# Sequential redesign of a three-helix minibinder against a BYS1 domain protein

The target was a BYS1 domain protein from Pleosporineae, possibly one domain of a longer sequence, and the binder was a single chain of 80 residues.

Target sequence: MRFSAVVTTLTITAATTHAATNTIHNNCAYDIWYTSVGSKNPAPPEKLSAGQYAEEEQYFDTTGTAIKITKSETGLYTSKPVLHFAYSYNKGKQIYYGLSSHAGFDFWGEKLTLGPIEGESGTVITWDGKPGVDYTAAYLGGELDLILVLCAKK

Starting binder sequence: QLGAAYENLLRQAIAVIENPDLDDDEVERAVEALLQIFYAMYIRDIPDPERRREAERRLEAIREFLRRQIRERRRRRRRQ

Computed backbone of the complex, before any changes:
Amino acid sequence: MRFSAVVTTLTITAATTHAATNTIHNNCAYDIWYTSVGSKNPAPPEKLSAGQYAEEEQYFDTTGTAIKITKSETGLYTSKPVLHFAYSYNKGKQIYYGLSSHAGFDFWGEKLTLGPIEGESGTVITWDGKPGVDYTAAYLGGELDLILVLCAKK
Amino acid sequence: QLGAAYENLLRQAIAVIENPDLDDDEVERAVEALLQIFYAMYIRDIPDPERRREAERRLEAIREFLRRQIRERRRRRRRQ
Repeated sequence: MRFSAVVTTLTITAATTHAATNTIHNNCAYDIWYTSVGSKNPAPPEKLSAGQYAEEEQYFDTTGTAIKITKSETGLYTSKPVLHFAYSYNKGKQIYYGLSSHAGFDFWGEKLTLGPIEGESGTVITWDGKPGVDYTAAYLGGELDLILVLCAKK
Repeated sequence: QLGAAYENLLRQAIAVIENPDLDDDEVERAVEALLQIFYAMYIRDIPDPERRREAERRLEAIREFLRRQIRERRRRRRRQ
């Protein structure tokens, strides 16, 4: 069973078993749908309501991994724009991450940020109202929790 | 669009290979990671099979070029 966690309060947990995570914060006024895609068949897209958060563990895939985001439940299957939160995870060693958009772009006028969670250090990729330049950020210091903020505050 | 992405990949990969603060294993892992994320970002979802195959061929040519650069880096570091 997969949990799409709504997280509004930090819970103190034992640090010995934490895997690095990817978080999506839907700070938009509308719903989005997401699914993680690698070399295996992905789960059906899940809805992330306006204002909510979703978390999932980072995982390794030999073809890289992308969390695909659309503005409709069927967008992946109906040629709508798809935002990719792509990453290449190597447990205990490094993570590379980037944004790309396929079949157009759905977040015109919105700010998008992808980078470390608050309190961690690393490169923040910012797309400000339009698709940004192609760029892949790197963290080579081991594990890094990442957050994508959709419709980030200006 | 795809052309600019390939140029950016090459620029980033060469910067990794030329970074003296990385050891040879770190360089190899980083270059492979850049190639993997590029495939996930730009190539996997190309709908036209002919265009996807062409993009894959170009990525493989870049991989071969980068492997040569890594081998040359290893040779230089052994001499020092």

The site on the target combined a strand surface with the loops beside it. Y96 lay on the strands along with A86, Y87, S88 and S100, while K68, H84 and H102 supplied polar and basic side chains. The loops contributed G38, T62, T63 and G64 in one region, and D134, Y135 and T136 in another.

The binder met this surface mainly through helix 2. A30, A33, L34 and I37 of the binder packed against target Y96, and M41 packed on A86, G98 and S100. Binder Q36 hydrogen-bonded to S88. In the loop after helix 2, R44 engaged G38, T63 and G64, and D45 formed a salt bridge with K68. Helix 1 added a hydrogen bond from the Q12 side chain to the backbone of T136.

All structures and all changes in binding described here were predicted by computation; none was measured. Each candidate was compared with the working design, which was at first the starting design and was replaced only when a candidate ranked better.

## 1. Candidate 1: R44→K

R44 of the binder sits in the loop after helix 2. Its side chain hydrogen-bonded to T63 and to the backbone of T63 and G64, and it packed on G38. The mutation to lysine shortened the side chain but kept its positive charge.

The candidate ranked level with the working design, which was left unchanged. K44 kept the hydrogen bonds to T63 and G64, added one to the backbone of G38, and packed on T63. Lysine probably substituted well because it is also a long, positively charged hydrogen-bonding residue.

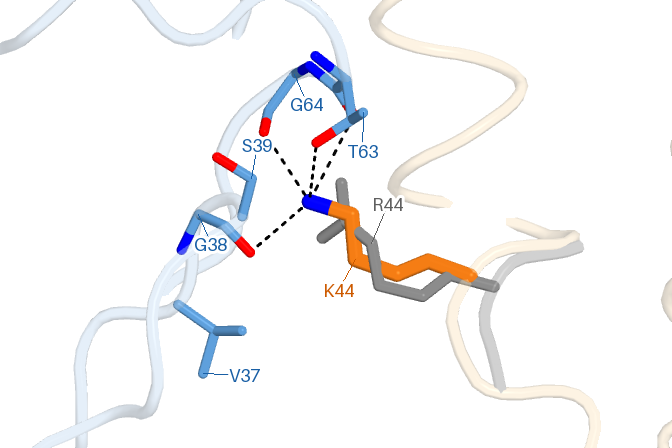
Close-up of R44→K with the old side chain in gray, the new one in orange and target residues, including G38, T63 and G64, in blue. The close-ups each come from a single predicted structure, whose polar contacts are dashed; only those that persist from model to model count as bonds in the text.

## 2. Candidate 2: Y42→F

Y42, near the end of helix 2, hydrogen-bonded to target D134. Phenylalanine keeps the aromatic ring but lacks the hydroxyl group, so this mutation tested whether that hydrogen bond mattered.

In silico the two designs were practically indistinguishable, and the working design stayed as it was. F42 packed on S100 and D134 instead of hydrogen-bonding. The ring's packing may have made up for the lost polar contact.

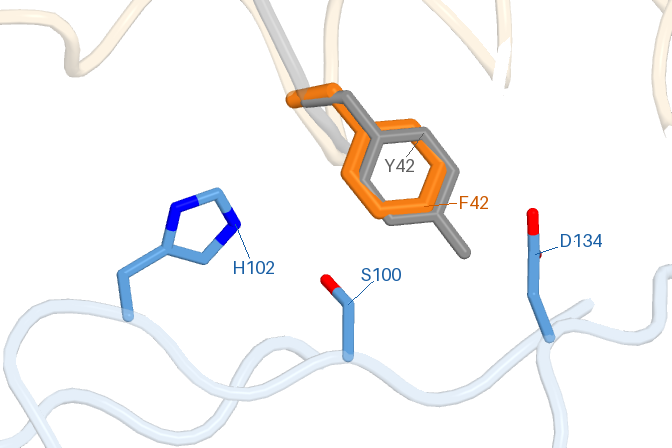
Close-up of Y42→F with target residues S100, H102 and D134.

## 3. Candidate 3: A40→S

A40 of helix 2 packed on G64 and T65, where the target strand meets its loop. Serine is only slightly larger than alanine, but it is polar.

No clear difference in predicted binding emerged, so alanine was retained. S40 still packed on G64, and its side chain hydrogen-bonded to the backbone of T65. The new polar contact brought no visible benefit, perhaps because it came with some loss of packing on T65.

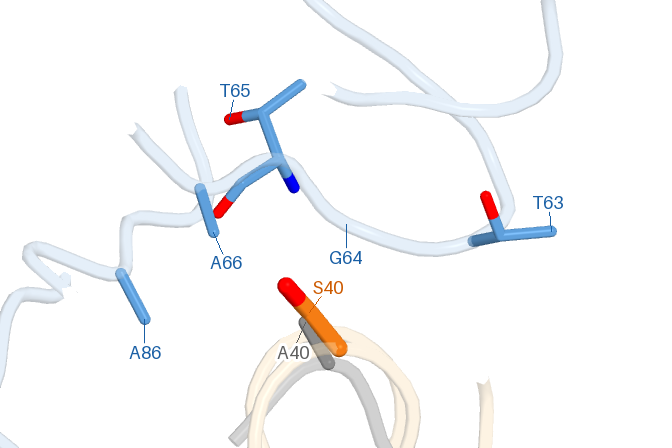
Close-up of A40→S with target residues including G64 and T65.

## 4. Candidate 4: A30→V

A30 lies in the first half of helix 2, where its small side chain packed on the aromatic ring of target Y96. Valine is also hydrophobic, but bulkier.

The candidate ranked worse than the working design and was set aside. The model did not settle on a reliable placement for the complex, so no new contacts could be read from it. A plausible reason is that the space beside Y96 had little room for the extra bulk.

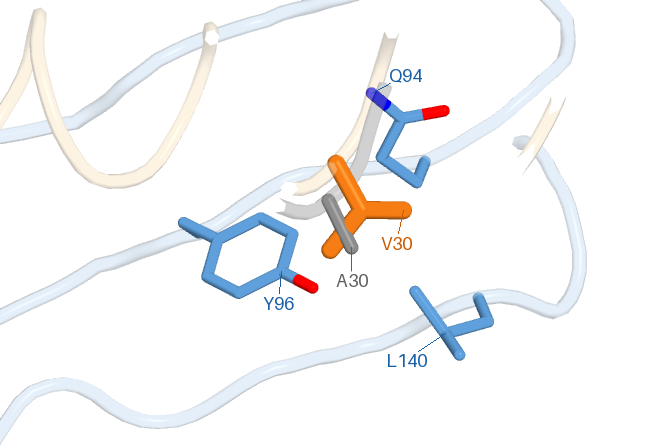
Close-up of A30→V with target residues Q94, Y96 and L140.

## 5. Candidate 5: Y42→G

This mutation returned to Y42, whose hydroxyl group hydrogen-bonded to D134. Where phenylalanine had removed only that group, glycine removed the entire side chain.

Y42→G underperformed the working design in silico, and tyrosine was kept. Here too the predicted complex was too uncertain for its contacts to be interpreted. Since phenylalanine had been tolerated, the aromatic ring was probably the part of the residue that mattered most.

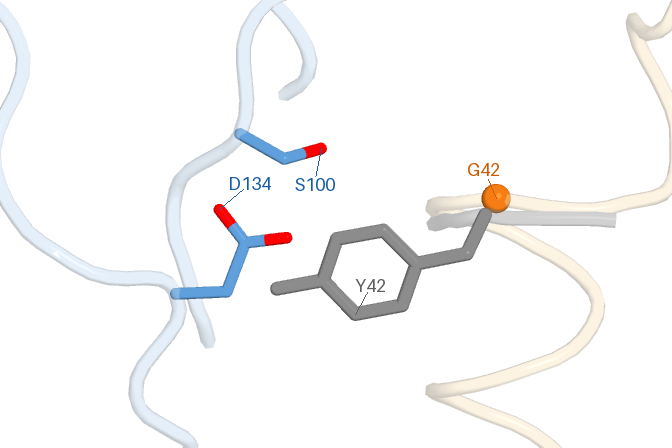
Close-up of Y42→G with target residues S100 and D134.

## 6. Candidate 6: N8→R

N8, in helix 1, lay at the margin of the interface and made only slight contact with D134 and Y135. Arginine brought a longer side chain and a positive charge close to the acidic D134.

The candidate outperformed the working design in silico and took its place. The modelled contacts of R8 were still slight, now with V133 and D134, so they do not fully account for the gain. Attraction between the opposite charges of R8 and D134 is the likeliest contribution.

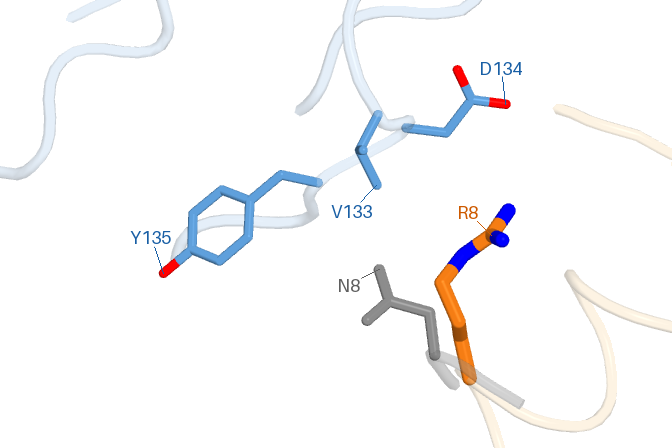
Close-up of N8→R with target residues V133, D134 and Y135.

## 7. Candidate 7: I37→V

I37 sits centrally in helix 2 and packed on A86, Y87, Y96, Y97 and T136. Valine has the same branched, hydrophobic character but is one carbon smaller.

This version was expected to be a stronger binder, and it became the working design. V37 packed on Y87, S88, Y96 and T136, giving up A86 and Y97. Nearby, Q36 now packed on T63, and the backbone of A40 hydrogen-bonded to H84. The smaller side chain may have suited the crowded strand surface better.

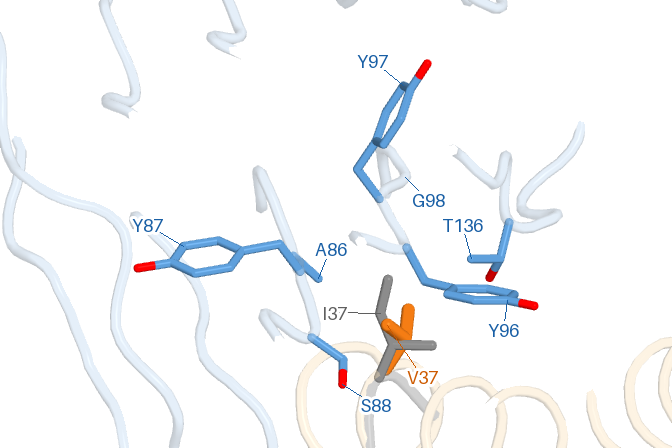
Close-up of I37→V with target residues including Y87, S88, Y96 and T136.

## 8. Candidate 8: L34→V

L34, one helical turn before V37, packed on both Y96 and T136. The mutation again exchanged one hydrophobic residue for a smaller one.

Here the candidate ranked worse, and leucine remained in the working design. V34 still packed on Y96 but no longer on T136. The shorter side chain probably could not cover both residues.

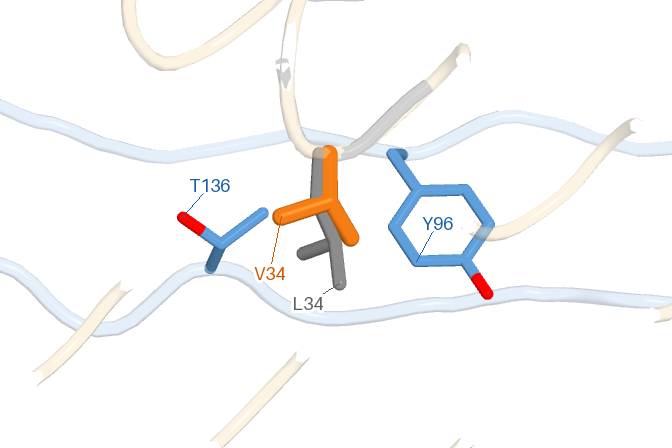
Close-up of L34→V with target residues Y96 and T136.

## 9. Candidate 9: Q12→N

The side chain of Q12, in helix 1, hydrogen-bonded to the backbone of T136. Asparagine carries the same amide group on a side chain one carbon shorter.

The candidate was predicted to bind more weakly than the working design, which kept its glutamine. N12 had no steady contact with the target. The amide was probably held too far back to maintain the hydrogen bond.

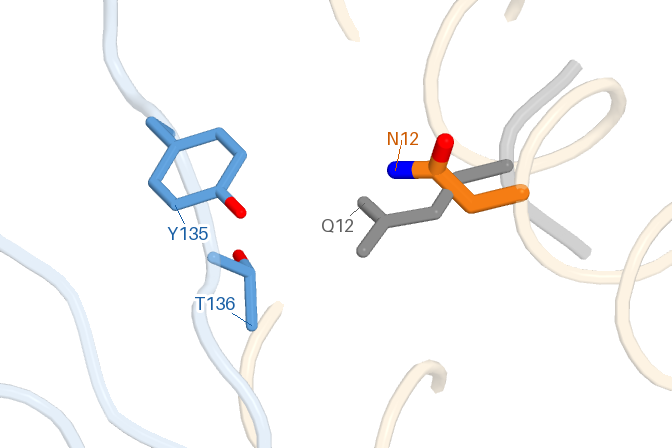
Close-up of Q12→N with target residues Y135 and T136.

## 10. Candidate 10: R29→N, Y39→R and A40→R

Three mutations in helix 2 were made together. R29 packed on K93 despite their like charges, and its backbone hydrogen-bonded to Q94. Y39 packed on T63. A40 packed on G64 and T65, and its backbone hydrogen-bonded to H84.

The combination ranked far worse, and none of it was carried forward. N29 kept only the backbone hydrogen bond, and R39 made slight contact with T62 and T63. R40 reached widely, packing from V37 to A66 and hydrogen-bonding around G38, T63 and G64. Meanwhile M41 lost its packing on A86 and L99, and R44 its packing on G38. A large charged residue at position 40 may have disturbed these neighbors, but the three effects cannot be separated.

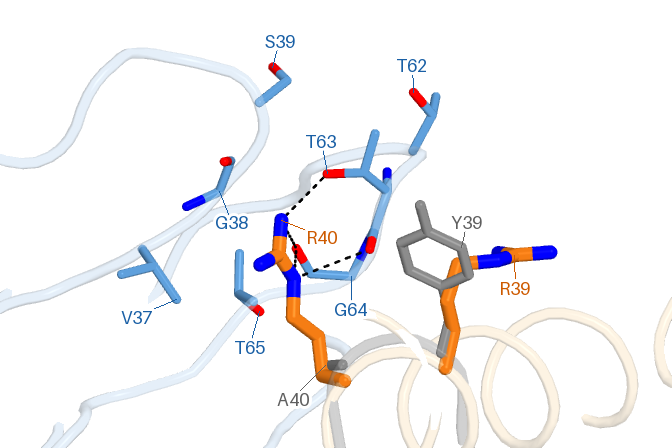
Close-up of A40→R and Y39→R with target residues including G38, T62, T63, G64 and T65.

## 11. Candidate 11: R44→F

Position 44 was tested again. In the working design, the R44 side chain hydrogen-bonded to T63 and to the backbone of G38, T63 and G64, and it packed on G38. Phenylalanine offered a large hydrophobic ring with neither charge nor hydrogen-bonding groups.

The candidate underperformed in silico, and arginine stayed. F44 packed broadly, from V37 and G38 across T63 and G64 to T65 and A66, but every side-chain hydrogen bond was gone. Together with the tolerance of lysine, this suggests that the polar contacts were worth more here than added hydrophobic packing.

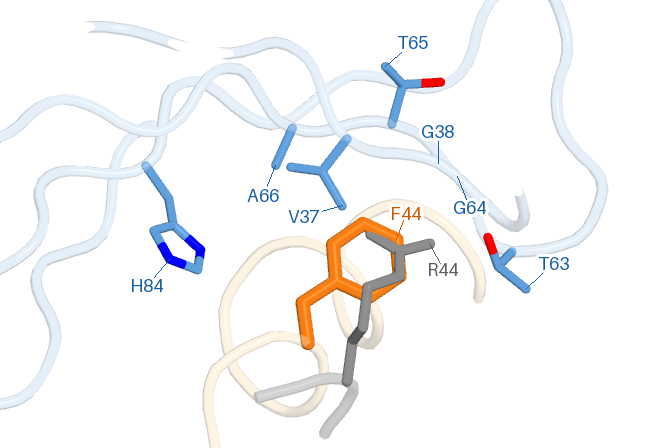
Close-up of R44→F with target residues including V37, G38, T63, G64 and T65.

## 12. Candidate 12: V37→I, M41→Q and R51→Q

V37→I reversed an earlier mutation at a residue that packed on Y87, S88, Y96 and T136. M41, one turn further along helix 2, packed on A86, G98, L99 and S100. R51, in helix 3, had no steady contact with the target.

Taken together, these changes gave a lower ranking, and the working design was unchanged. I37 lost its packing on T136. Q41 packed only on A86 and S100, although its backbone hydrogen-bonded to H102, and Q51 remained without steady contact. The return to isoleucine may explain part of the drop, since valine had ranked better there, but the share due to M41→Q is unknown.

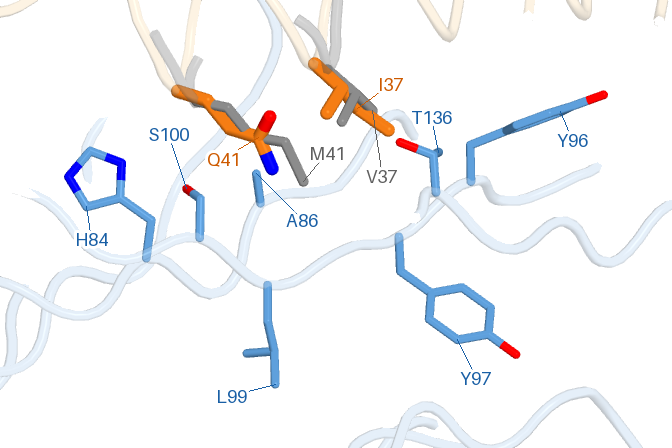
Close-up of M41→Q and V37→I with target residues including A86, Y96, L99, S100 and T136.

## 13. Candidate 13: R29→W

R29, early in helix 2, packed on K93, and its backbone hydrogen-bonded to Q94. Tryptophan removed the positive charge facing K93 and supplied a large aromatic ring.

Even so, the candidate ranked worse, and R29 was retained. W29 kept both the packing on K93 and the backbone hydrogen bond to Q94. The listed contacts therefore do not explain the result; relieving the like-charge pair was evidently not enough to improve the prediction.

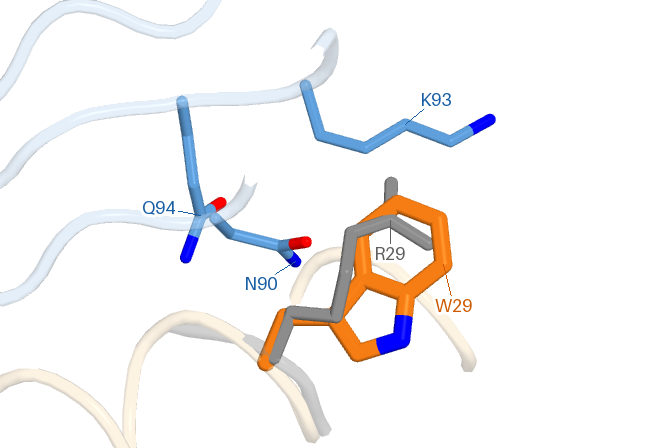
Close-up of R29→W with target residues N90, K93 and Q94.

## 14. Candidate 14: M41→H

M41 packed on A86, G98, L99 and S100. Histidine replaced its flexible hydrophobic side chain with a ring that can both pack and hydrogen-bond.

With histidine the design was expected to be a stronger binder, and it became the working design. H41 packed on A86, L99 and S100, and its side chain hydrogen-bonded to S100. Its backbone hydrogen-bonded to H84 and H102, and neighboring Y42 now packed on H102. The likely advantage was a side chain that could satisfy the polar S100 while still covering its hydrophobic neighbors.

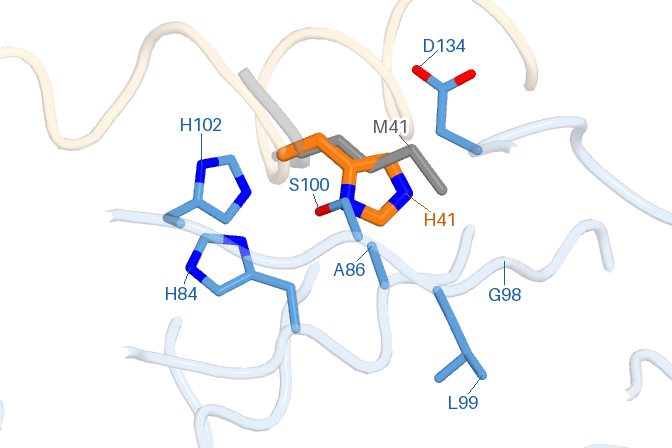
Close-up of M41→H with target residues including H84, A86, L99, S100 and H102.

## 15. Candidate 15: R57→Q

R57, in helix 3, had no steady contact with the target. Glutamine removed its positive charge but kept a polar side chain.

The ranking hardly moved, and the working design kept R57. Q57 likewise made no steady contact, which is consistent with a position that matters little to the interface.

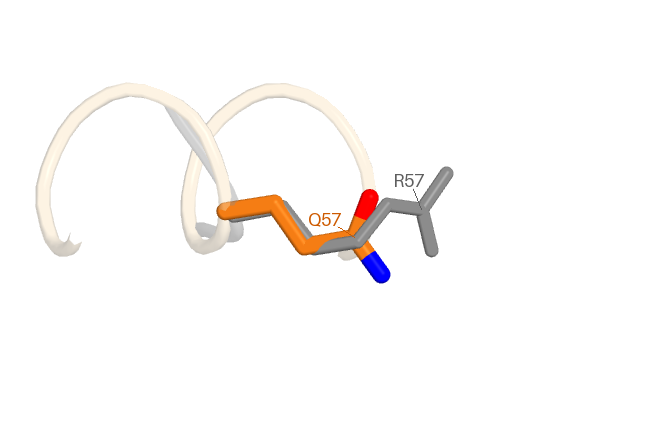
Close-up of R57→Q, where no target residue is near enough to be drawn.

## 16. Candidate 16: A30→Q, H41→N and Y42→G

All three mutations fell in helix 2. A30 packed on Y96. H41 packed on A86, L99 and S100 and hydrogen-bonded to S100, with backbone hydrogen bonds to H84 and H102. Y42 packed on H102 and D134 and hydrogen-bonded to D134.

The candidate ranked far worse, and the working design stood. Q30 hydrogen-bonded to Y96 and packed on Y96 and L140. N41 kept its hydrogen bond to S100 but lost L99, while G42 made only slight contact with H102. In helix 1, R8 lost a salt bridge with D134. Losing the aromatic ring at position 42 probably contributed, as glycine alone had ranked worse there, but the other shares remain unresolved.

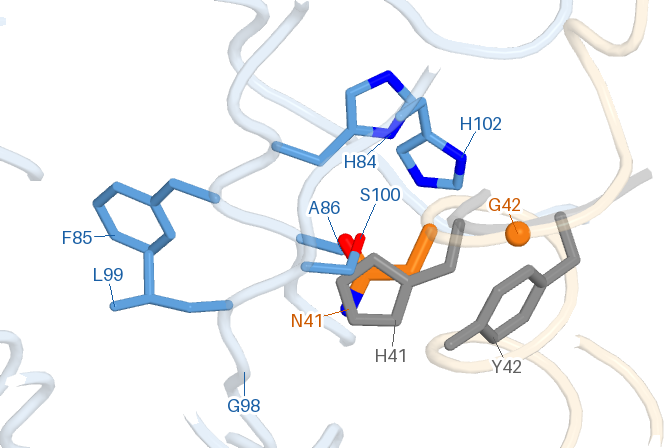
Close-up of H41→N and Y42→G with target residues including H84, A86, L99, S100 and H102.

## 17. Candidate 17: A15→G, V27→K and R57→Q

These mutations were spread over helix 1, helix 2 and helix 3 respectively. None of the original residues had a steady contact with the target.

The candidate outperformed the working design in silico and replaced it. G15, K27 and Q57 made no steady contact either, so the interface offers no explanation. R57→Q had been neutral alone, which points towards A15→G, V27→K or a combined effect without distinguishing among them.

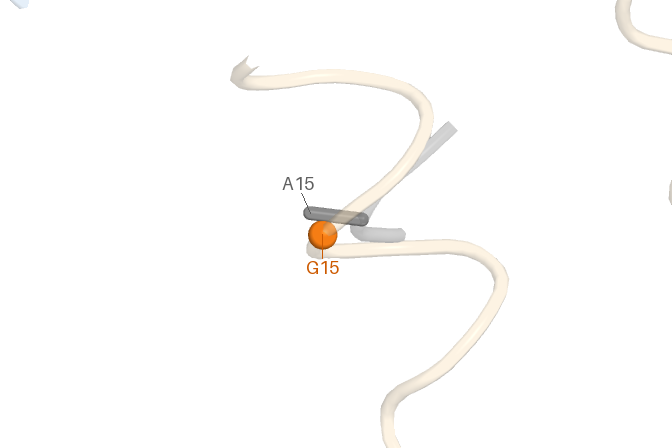
Close-up of A15→G, where no target residue is near enough to be drawn.

## The final design

The last working design was the best overall, and it ranked far better than the starting design. It carried N8→R, A15→G, V27→K, I37→V, M41→H and R57→Q, and its predicted interface was confident.

Final binder sequence: QLGAAYERLLRQAIGVIENPDLDDDEKERAVEALLQVFYAHYIRDIPDPERRREAEQRLEAIREFLRRQIRERRRRRRRQ

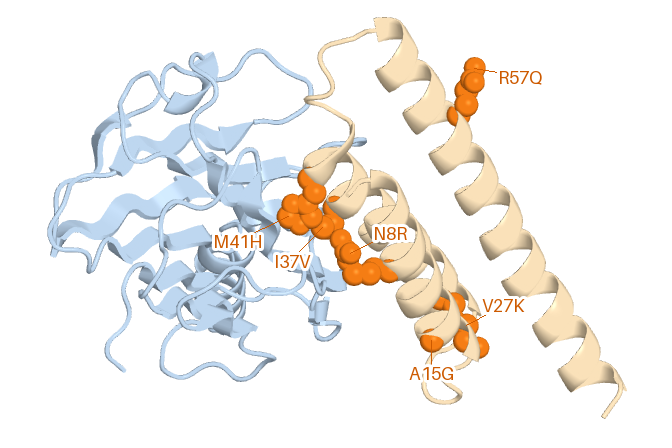
The whole final complex, with the target in pale blue, the binder in pale orange and the side chains that differ from the start shown as orange spheres.

## What this target wants from a binder

The predictions favored a helix laid across Y96 with side chains of carefully matched size. Position 34 called for leucine, which covered both Y96 and T136, whereas position 37 preferred valine to isoleucine. Position 30 was best left as alanine: valine ranked worse, and glutamine was seen only within a poor combination. A33 also packed on Y96 but was never varied.

Further along the helix, position 41 favored histidine, which packed on A86 and L99 and hydrogen-bonded to S100. Glutamine and asparagine appeared there only in combinations that ranked worse. Position 42 needed an aromatic ring near D134 and H102; tyrosine and phenylalanine were about equal, and glycine was unfavorable. Position 40 accepted alanine or serine, while arginine there remains suspect but was not tested alone.

At the loops, position 44 favored a long, positively charged side chain that could hydrogen-bond around G38, T63 and G64. Arginine and lysine served equally well, and phenylalanine did not. D45 paired with K68 throughout the final model, though no mutation tested it. In helix 1, glutamine at position 12 was long enough to reach the backbone of T136, and arginine at position 8 suited the acidic D134.

Two cautions remain. Arginine at position 29 ranked better than tryptophan despite lying near K93, for reasons the contacts do not show. The gain from the mutations away from the interface is equally unexplained. Overall, the predictions advise against shortening side chains that reach T136, crowding Y96 at position 30, or giving up polar contacts near T63 for hydrophobic bulk.